# Reading the interface between a minibinder and NapD

The target is the chaperone NapD from Alphaproteobacteria: MARELHISSLVVHARPEAADAIRPAMARLPGIEIHGEANGKFVLTLETESEQTIVDHLNTISLLDGVLAATLVFHHVEELTEAE

The starting design is an 82-residue minibinder: RRRYRFEFVDLDRAVESEDDARDASAELLAEYGVTRADLERNAEIFPEPGGVLVLIYTLPNGDPVAVYVDGREVIIPIFERQ

Modelled complex:
Amino acid sequence: MARELHISSLVVHARPEAADAIRPAMARLPGIEIHGEANGKFVLTLETESEQTIVDHLNTISLLDGVLAATLVFHHVEELTEAE
Amino acid sequence: RRRYRFEFVDLDRAVESEDDARDASAELLAEYGVTRADLERNAEIFPEPGGVLVLIYTLPNGDPVAVYVDGREVIIPIFERQ
């Protein structure tokens, strides 16, 4: 059975003074990588085999103290082939 | 194998209106074959808290792109398909 890989990009806009607190909270979420940060804005990717993880992570991030918005910029699904 | 690209751009002047955001986006996305007229007709611009403007557009090849503008600071996340 072919598995799916969900690849998403998120932009998180937070109050700059909250950045030091939210950065580790986001970084420990499974499948999240932080690719860039400036002035309270974070560019993340999320790779997961579960679409529900995307919803769960967006909700978790949006509820972090100091987060003003979490925007799903794009979402792409790839079919995984054997032994990648 | 997965291609993921970001650009962080500092503009020479602050974007303070949707027209400014649209103009900046047209210049920044020109290399992807986006015309200004297409962008003006088809891109959506959303205000976000803190005076941020987000322009969302789908490139001709189907790749999604956003132009996230906070004053002079622009972030352009692009996922490039193979």

The site lies across NapD's β-strands, where hydrophobic V11, V43, V73 and F74 sit among polar S9, K41 and T71. All structures and outcomes here are computed, so experiments might show different effects on binding. Each round alters the current lead, the best design so far.

## Round 1: Y68F

What happens when the binder's strand 4 tyrosine loses its hydroxyl?

Prediction: The variant ranks lower than the start. Y68 rests against NapD's V11 and K41, whereas the phenylalanine version cannot be placed reliably. Since the ring remains, the hydroxyl seems to matter.

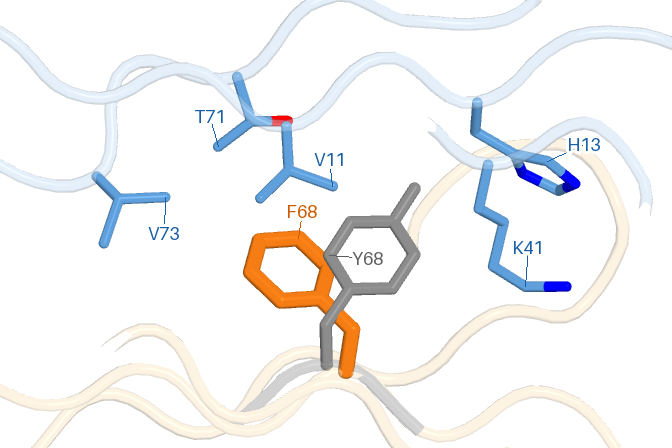
Binder Y68F, with the old side chain gray and the new one orange, beside NapD's V11, K41 and T71 in blue. Throughout, dashed lines are the polar contacts of just the one model drawn; the text follows the consensus of the predictions, so the two can differ.

## Round 2: P64M

How does methionine fare in place of proline in strand 4?

Prediction: It ranks lower. P64 touches NapD's F74, and with methionine the binding mode becomes uncertain. A compact, rigid ring may fit here better than a long, flexible chain.

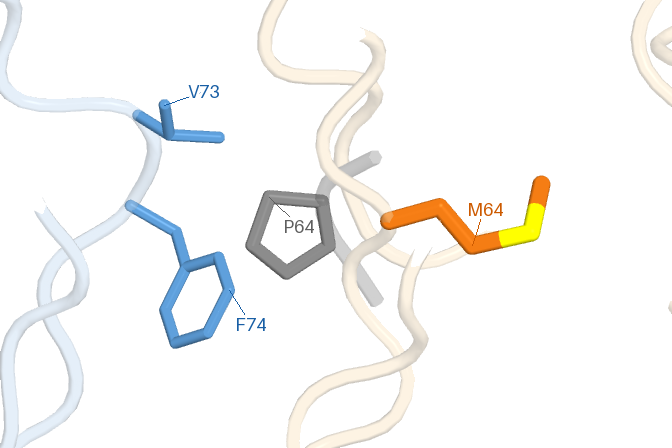
P64M, overlaid on the earlier pose, near NapD's V73 and F74.

## Round 3: V52T

What if a strand 3 valine becomes the similarly shaped but polar threonine?

Prediction: The design ranks lower. V52 has no lasting contact with NapD and the variant has no dependable placement, so contacts do not explain the result.

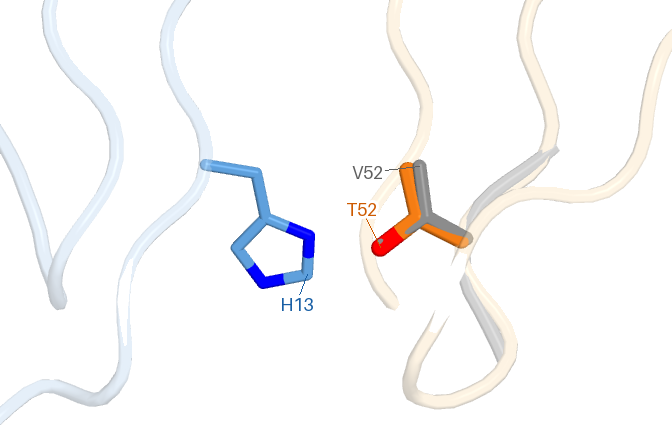
V52T, overlaid on the earlier pose, with NapD's H13.

## Round 4: R2L and E48L

What comes of exchanging two charged residues for leucines?

Prediction: The pair ranks lower, and the start remains the current lead. Binder loop residue R2 touches NapD's I7 and forms a salt bridge with its E47, while E48 in binder strand 2 grazes NapD's T71. The variant's docking is uncertain, and this round cannot separate the two effects.

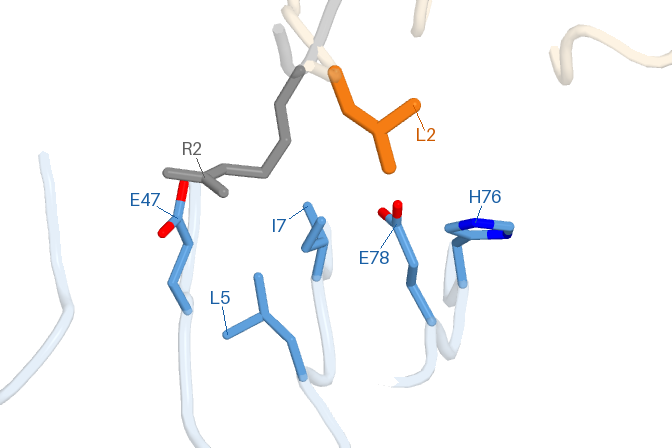
R2L with NapD's I7, E47 and E78.

## Round 5: F46R

How does arginine compare with phenylalanine in strand 2?

Prediction: It ranks far higher, and F46R is carried forward. F46 makes no consistent contact, but R46 hydrogen-bonds to the backbone of NapD's L72. Binder I75 also gains contact with NapD's V11. Arginine's long reach and hydrogen-bond donors plausibly let it anchor the binder to an exposed stretch of backbone.

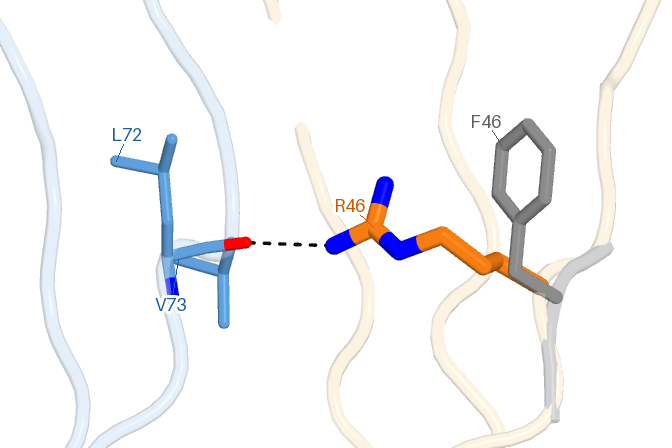
F46R near NapD's L72 and V73, with the old binder overlaid on the new pose.

## Round 6: R46F and F79Y

What if position 46 returns to phenylalanine while F79 in strand 5 becomes tyrosine?

Prediction: This combination ranks lower than the current lead. The bond to NapD's L72 disappears. Y79 keeps the contacts with NapD's I7 and F74, adds its H76 and hydrogen-bonds to its E78. Round 5 suggests that losing arginine is costly, but F79Y alone is untested.

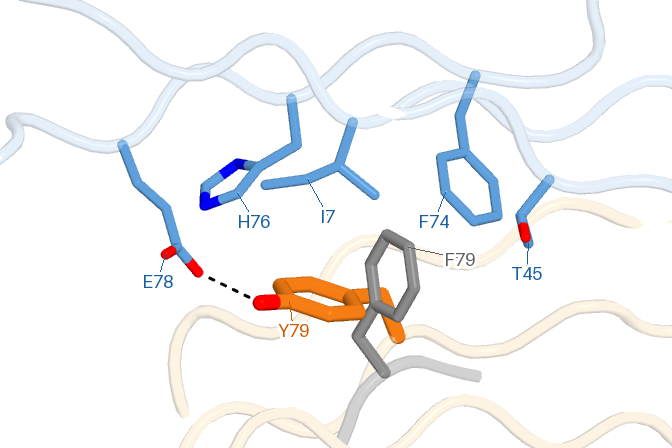
F79Y among NapD's I7, F74, H76 and E78.

## Round 7: Y68E

Where does glutamate at binder position 68 leave the design?

Prediction: Far lower in the ranking. In the current lead, Y68 lies against NapD's V11, K41 and T71; with glutamate, no clear binding arrangement emerges. A negative charge near lysine apparently cannot replace tyrosine's broad ring and hydroxyl.

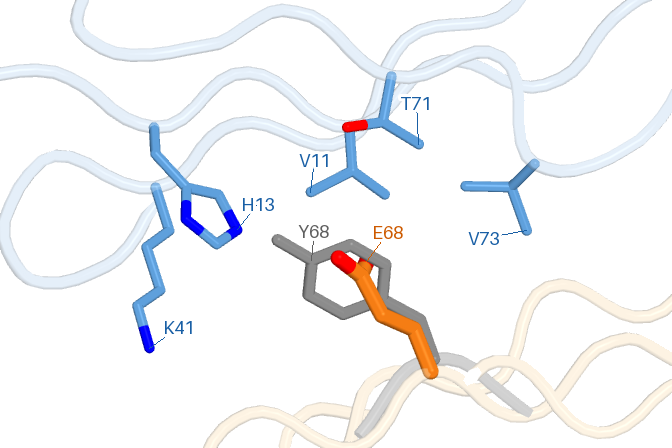
Y68E with NapD's V11, K41 and T71.

## Round 8: E73T

What follows when threonine replaces a strand 5 glutamate?

Prediction: The variant ranks far lower. Binder E73 forms a salt bridge with NapD's K41, and the threonine version cannot be positioned with confidence. Short and neutral, threonine probably lacks both the reach and the charge this spot favors.

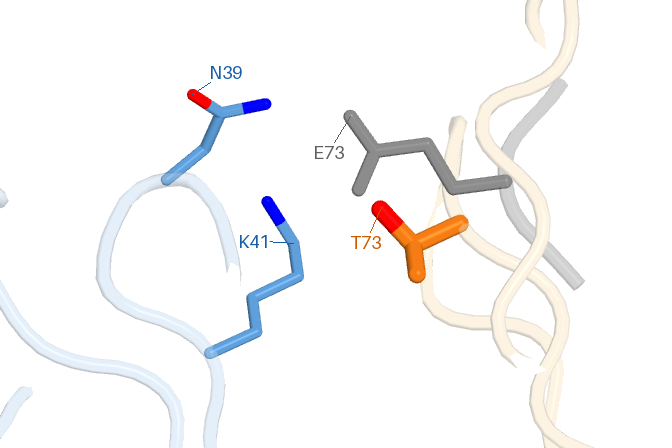
E73T beside NapD's N39 and K41.

## Round 9: E48L

How does this strand 2 substitution behave by itself?

Prediction: It ranks lower. Leucine touches NapD's T71 as glutamate does, but binder Y68 loses contact with NapD's K41 and T71, and binder I75 with NapD's V11. Glutamate may suit the polar threonine better and help keep the neighboring strands seated.

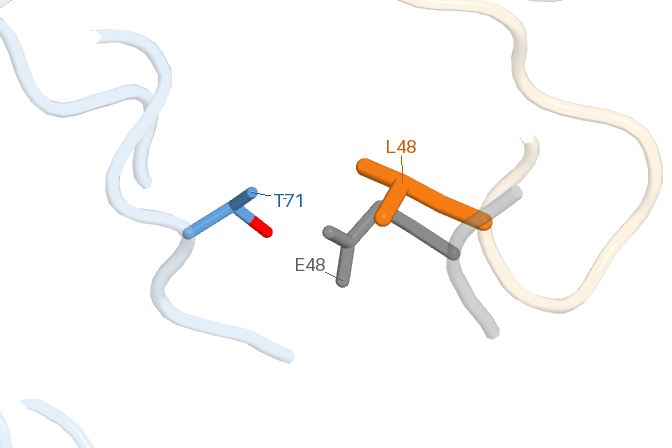
E48L next to NapD's T71.

## Round 10: Y68P

What does proline do at binder position 68?

Prediction: The design ranks far lower. Tyrosine's contacts with NapD's V11, K41 and T71 give way to an ill-defined complex. Proline removes the aromatic side chain and a backbone NH, so it may disturb strand 4 as well as the interface.

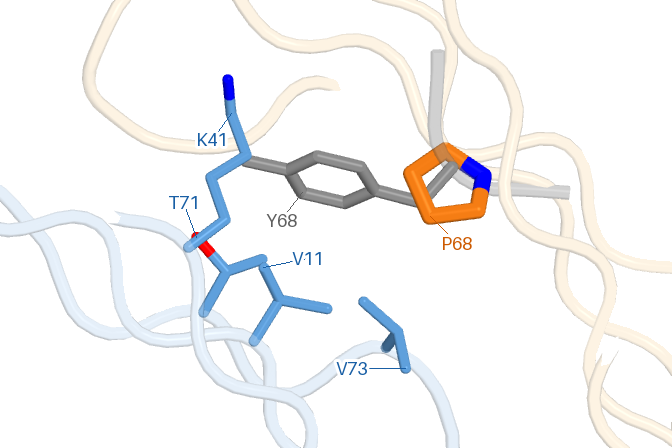
Y68P, overlaid on the earlier pose, with NapD's V11, K41 and T71.

## Round 11: R1S and R2P

What happens when serine and proline replace the arginines that open the binder's N-terminal loop?

Prediction: The pair ranks higher and joins F46R in the current lead. R1 has no persistent contact, while R2 by now touches NapD's I7 and forms a salt bridge with its E78. Neither replacement engages the target steadily.

Elsewhere, binder Y4 and P77 gain contacts with NapD's V43 and V73, respectively, while binder F8 loses NapD's G36. A shift in seating may outweigh the lost salt bridge, though neither substitution can be credited alone.

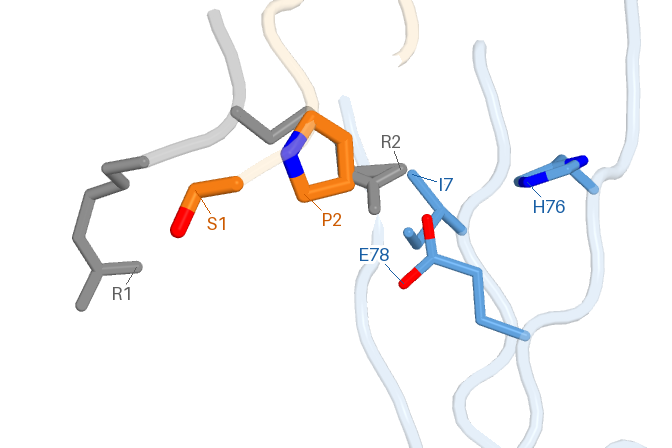
R1S and R2P with NapD's I7, H76 and E78.

## Round 12: V54E

How does the interface respond to glutamate in place of this strand 3 valine?

Prediction: The result ranks far lower. Binder V54 meets NapD's V73, and the variant finds no trustworthy fit. Pressing a charge against valine probably strips away water without offering a polar partner in return.

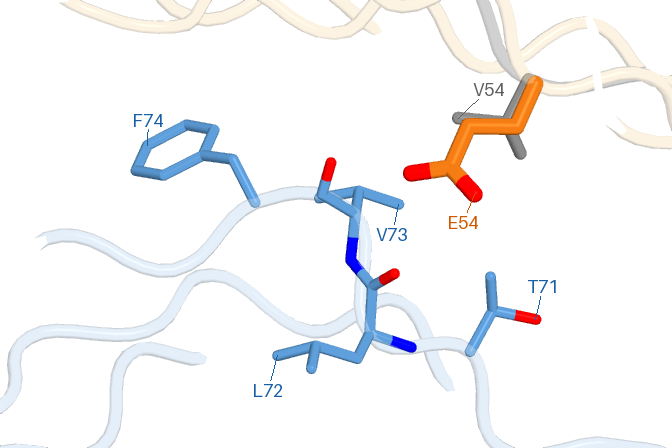
V54E, overlaid on the earlier pose, near NapD's T71, V73 and F74.

## Round 13: V54I

And what of isoleucine at the same position?

Prediction: It ranks about level, so the current lead keeps valine. Isoleucine preserves the contact with NapD's V73. Binder R46 gains a hydrogen bond to that residue's backbone, while binder Y4 loses NapD's V43. The position appears to tolerate a little more bulk if it stays hydrophobic.

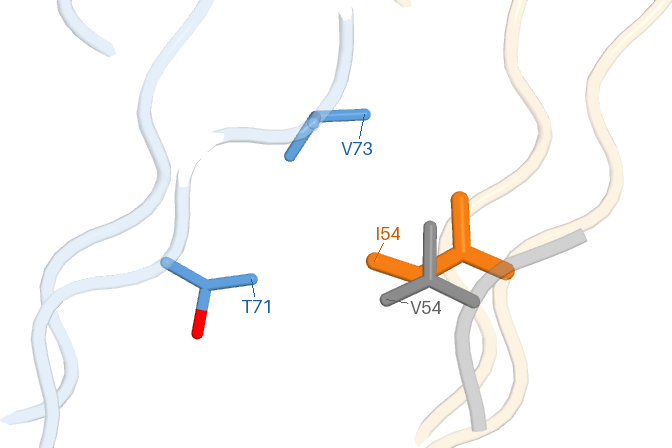
V54I beside NapD's T71 and V73.

## Round 14: P77E

What is the effect of trading a strand 5 proline for glutamate?

Prediction: The design ranks far higher and becomes the current lead. P77 touches NapD's S9 and V73; glutamate keeps the valine contact and hydrogen-bonds to the serine. Binder R46 also bonds to the backbone of NapD's V73, although binder V54 and Y68 lose touch with that residue.

Unlike position 54, this position offers glutamate a hydroxyl partner, which may explain the gain. Restoring a backbone NH could also steady the strand.

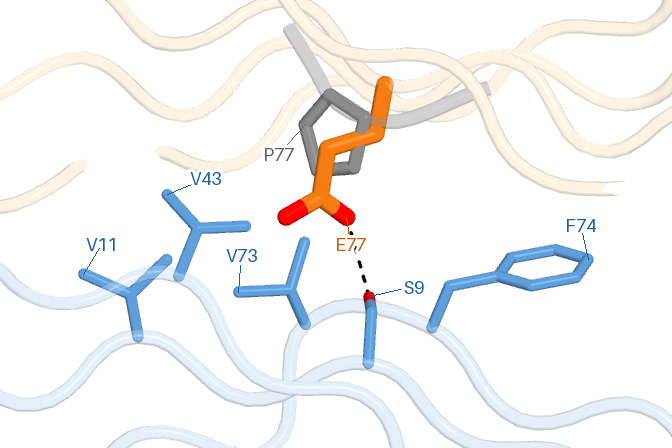
P77E with NapD's S9, V73 and F74.

## Round 15: D70A

What if a strand 4 aspartate becomes alanine?

Prediction: It ranks lower. Binder D70 forms a salt bridge with NapD's K41, which alanine only brushes. Several binder residues gain contact with NapD's F74, while binder Y4 loses NapD's H35 and V43. The lysine seems to favor having both acidic partners, binder D70 and E73.

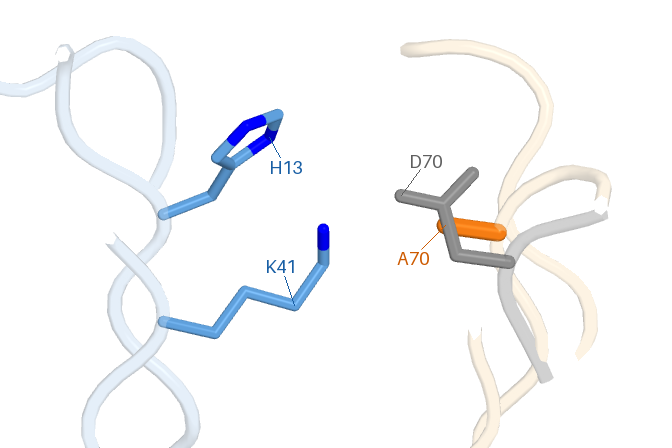
D70A near NapD's H13 and K41.

## Round 16: R46I

How does isoleucine compare with the strand 2 arginine?

Prediction: Isoleucine ranks lower. The hydrogen bonds to the backbone of NapD's L72 and V73 vanish, I46 makes no lasting contact, and binder Y4 changes partners. Like phenylalanine, isoleucine has no side-chain donor, which likely explains why both trail arginine.

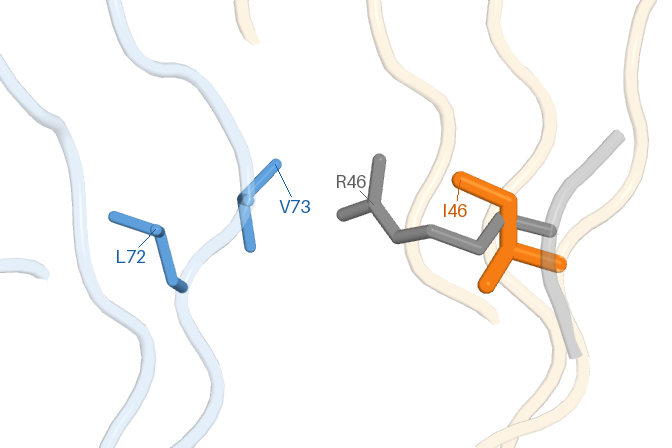
R46I with NapD's L72 and V73.

## The resulting design: R1S, R2P, F46R and P77E

The best design overall comes from round 14. It ranks far higher than the start, and its interface is predicted with confidence.

Its sequence is: SPRYRFEFVDLDRAVESEDDARDASAELLAEYGVTRADLERNAEIRPEPGGVLVLIYTLPNGDPVAVYVDGREVIIEIFERQ

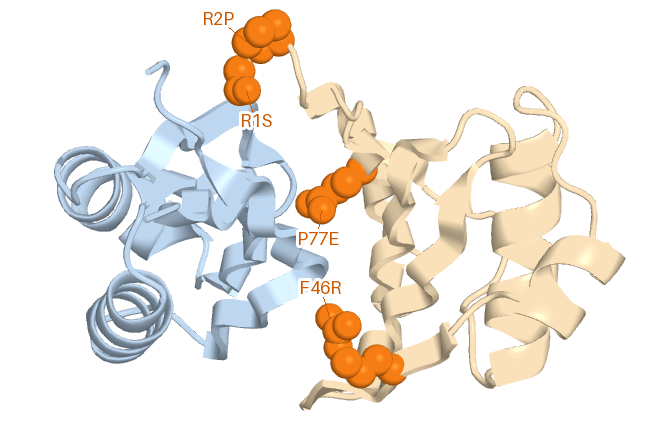
The whole complex, with NapD pale blue, the binder pale orange and the side chains that differ from the start as orange spheres.

## What NapD wants from a binder

The predictions favor a hydrophobic sheet face with well-placed polar anchors. On the binder, those anchors are arginine at 46 for the backbone of NapD's L72 and V73, glutamate at 77 for its S9, and acids at 70 and 73 for its K41. Tyrosine at 68 outranks every alternative tried, and glutamate at 48 is preferred to leucine beside NapD's T71.

Binder Y4, F6, F8 and I75 cover the region around NapD's V43, though none is varied here. Binder I56, P64 and F79 gather around NapD's F74. The N-terminal arginines appear dispensable.

For predicted binding, avoid hydrophobic replacements at binder position 46, an acid at 54, threonine at 52, methionine at 64, and removal of either acid facing NapD's K41.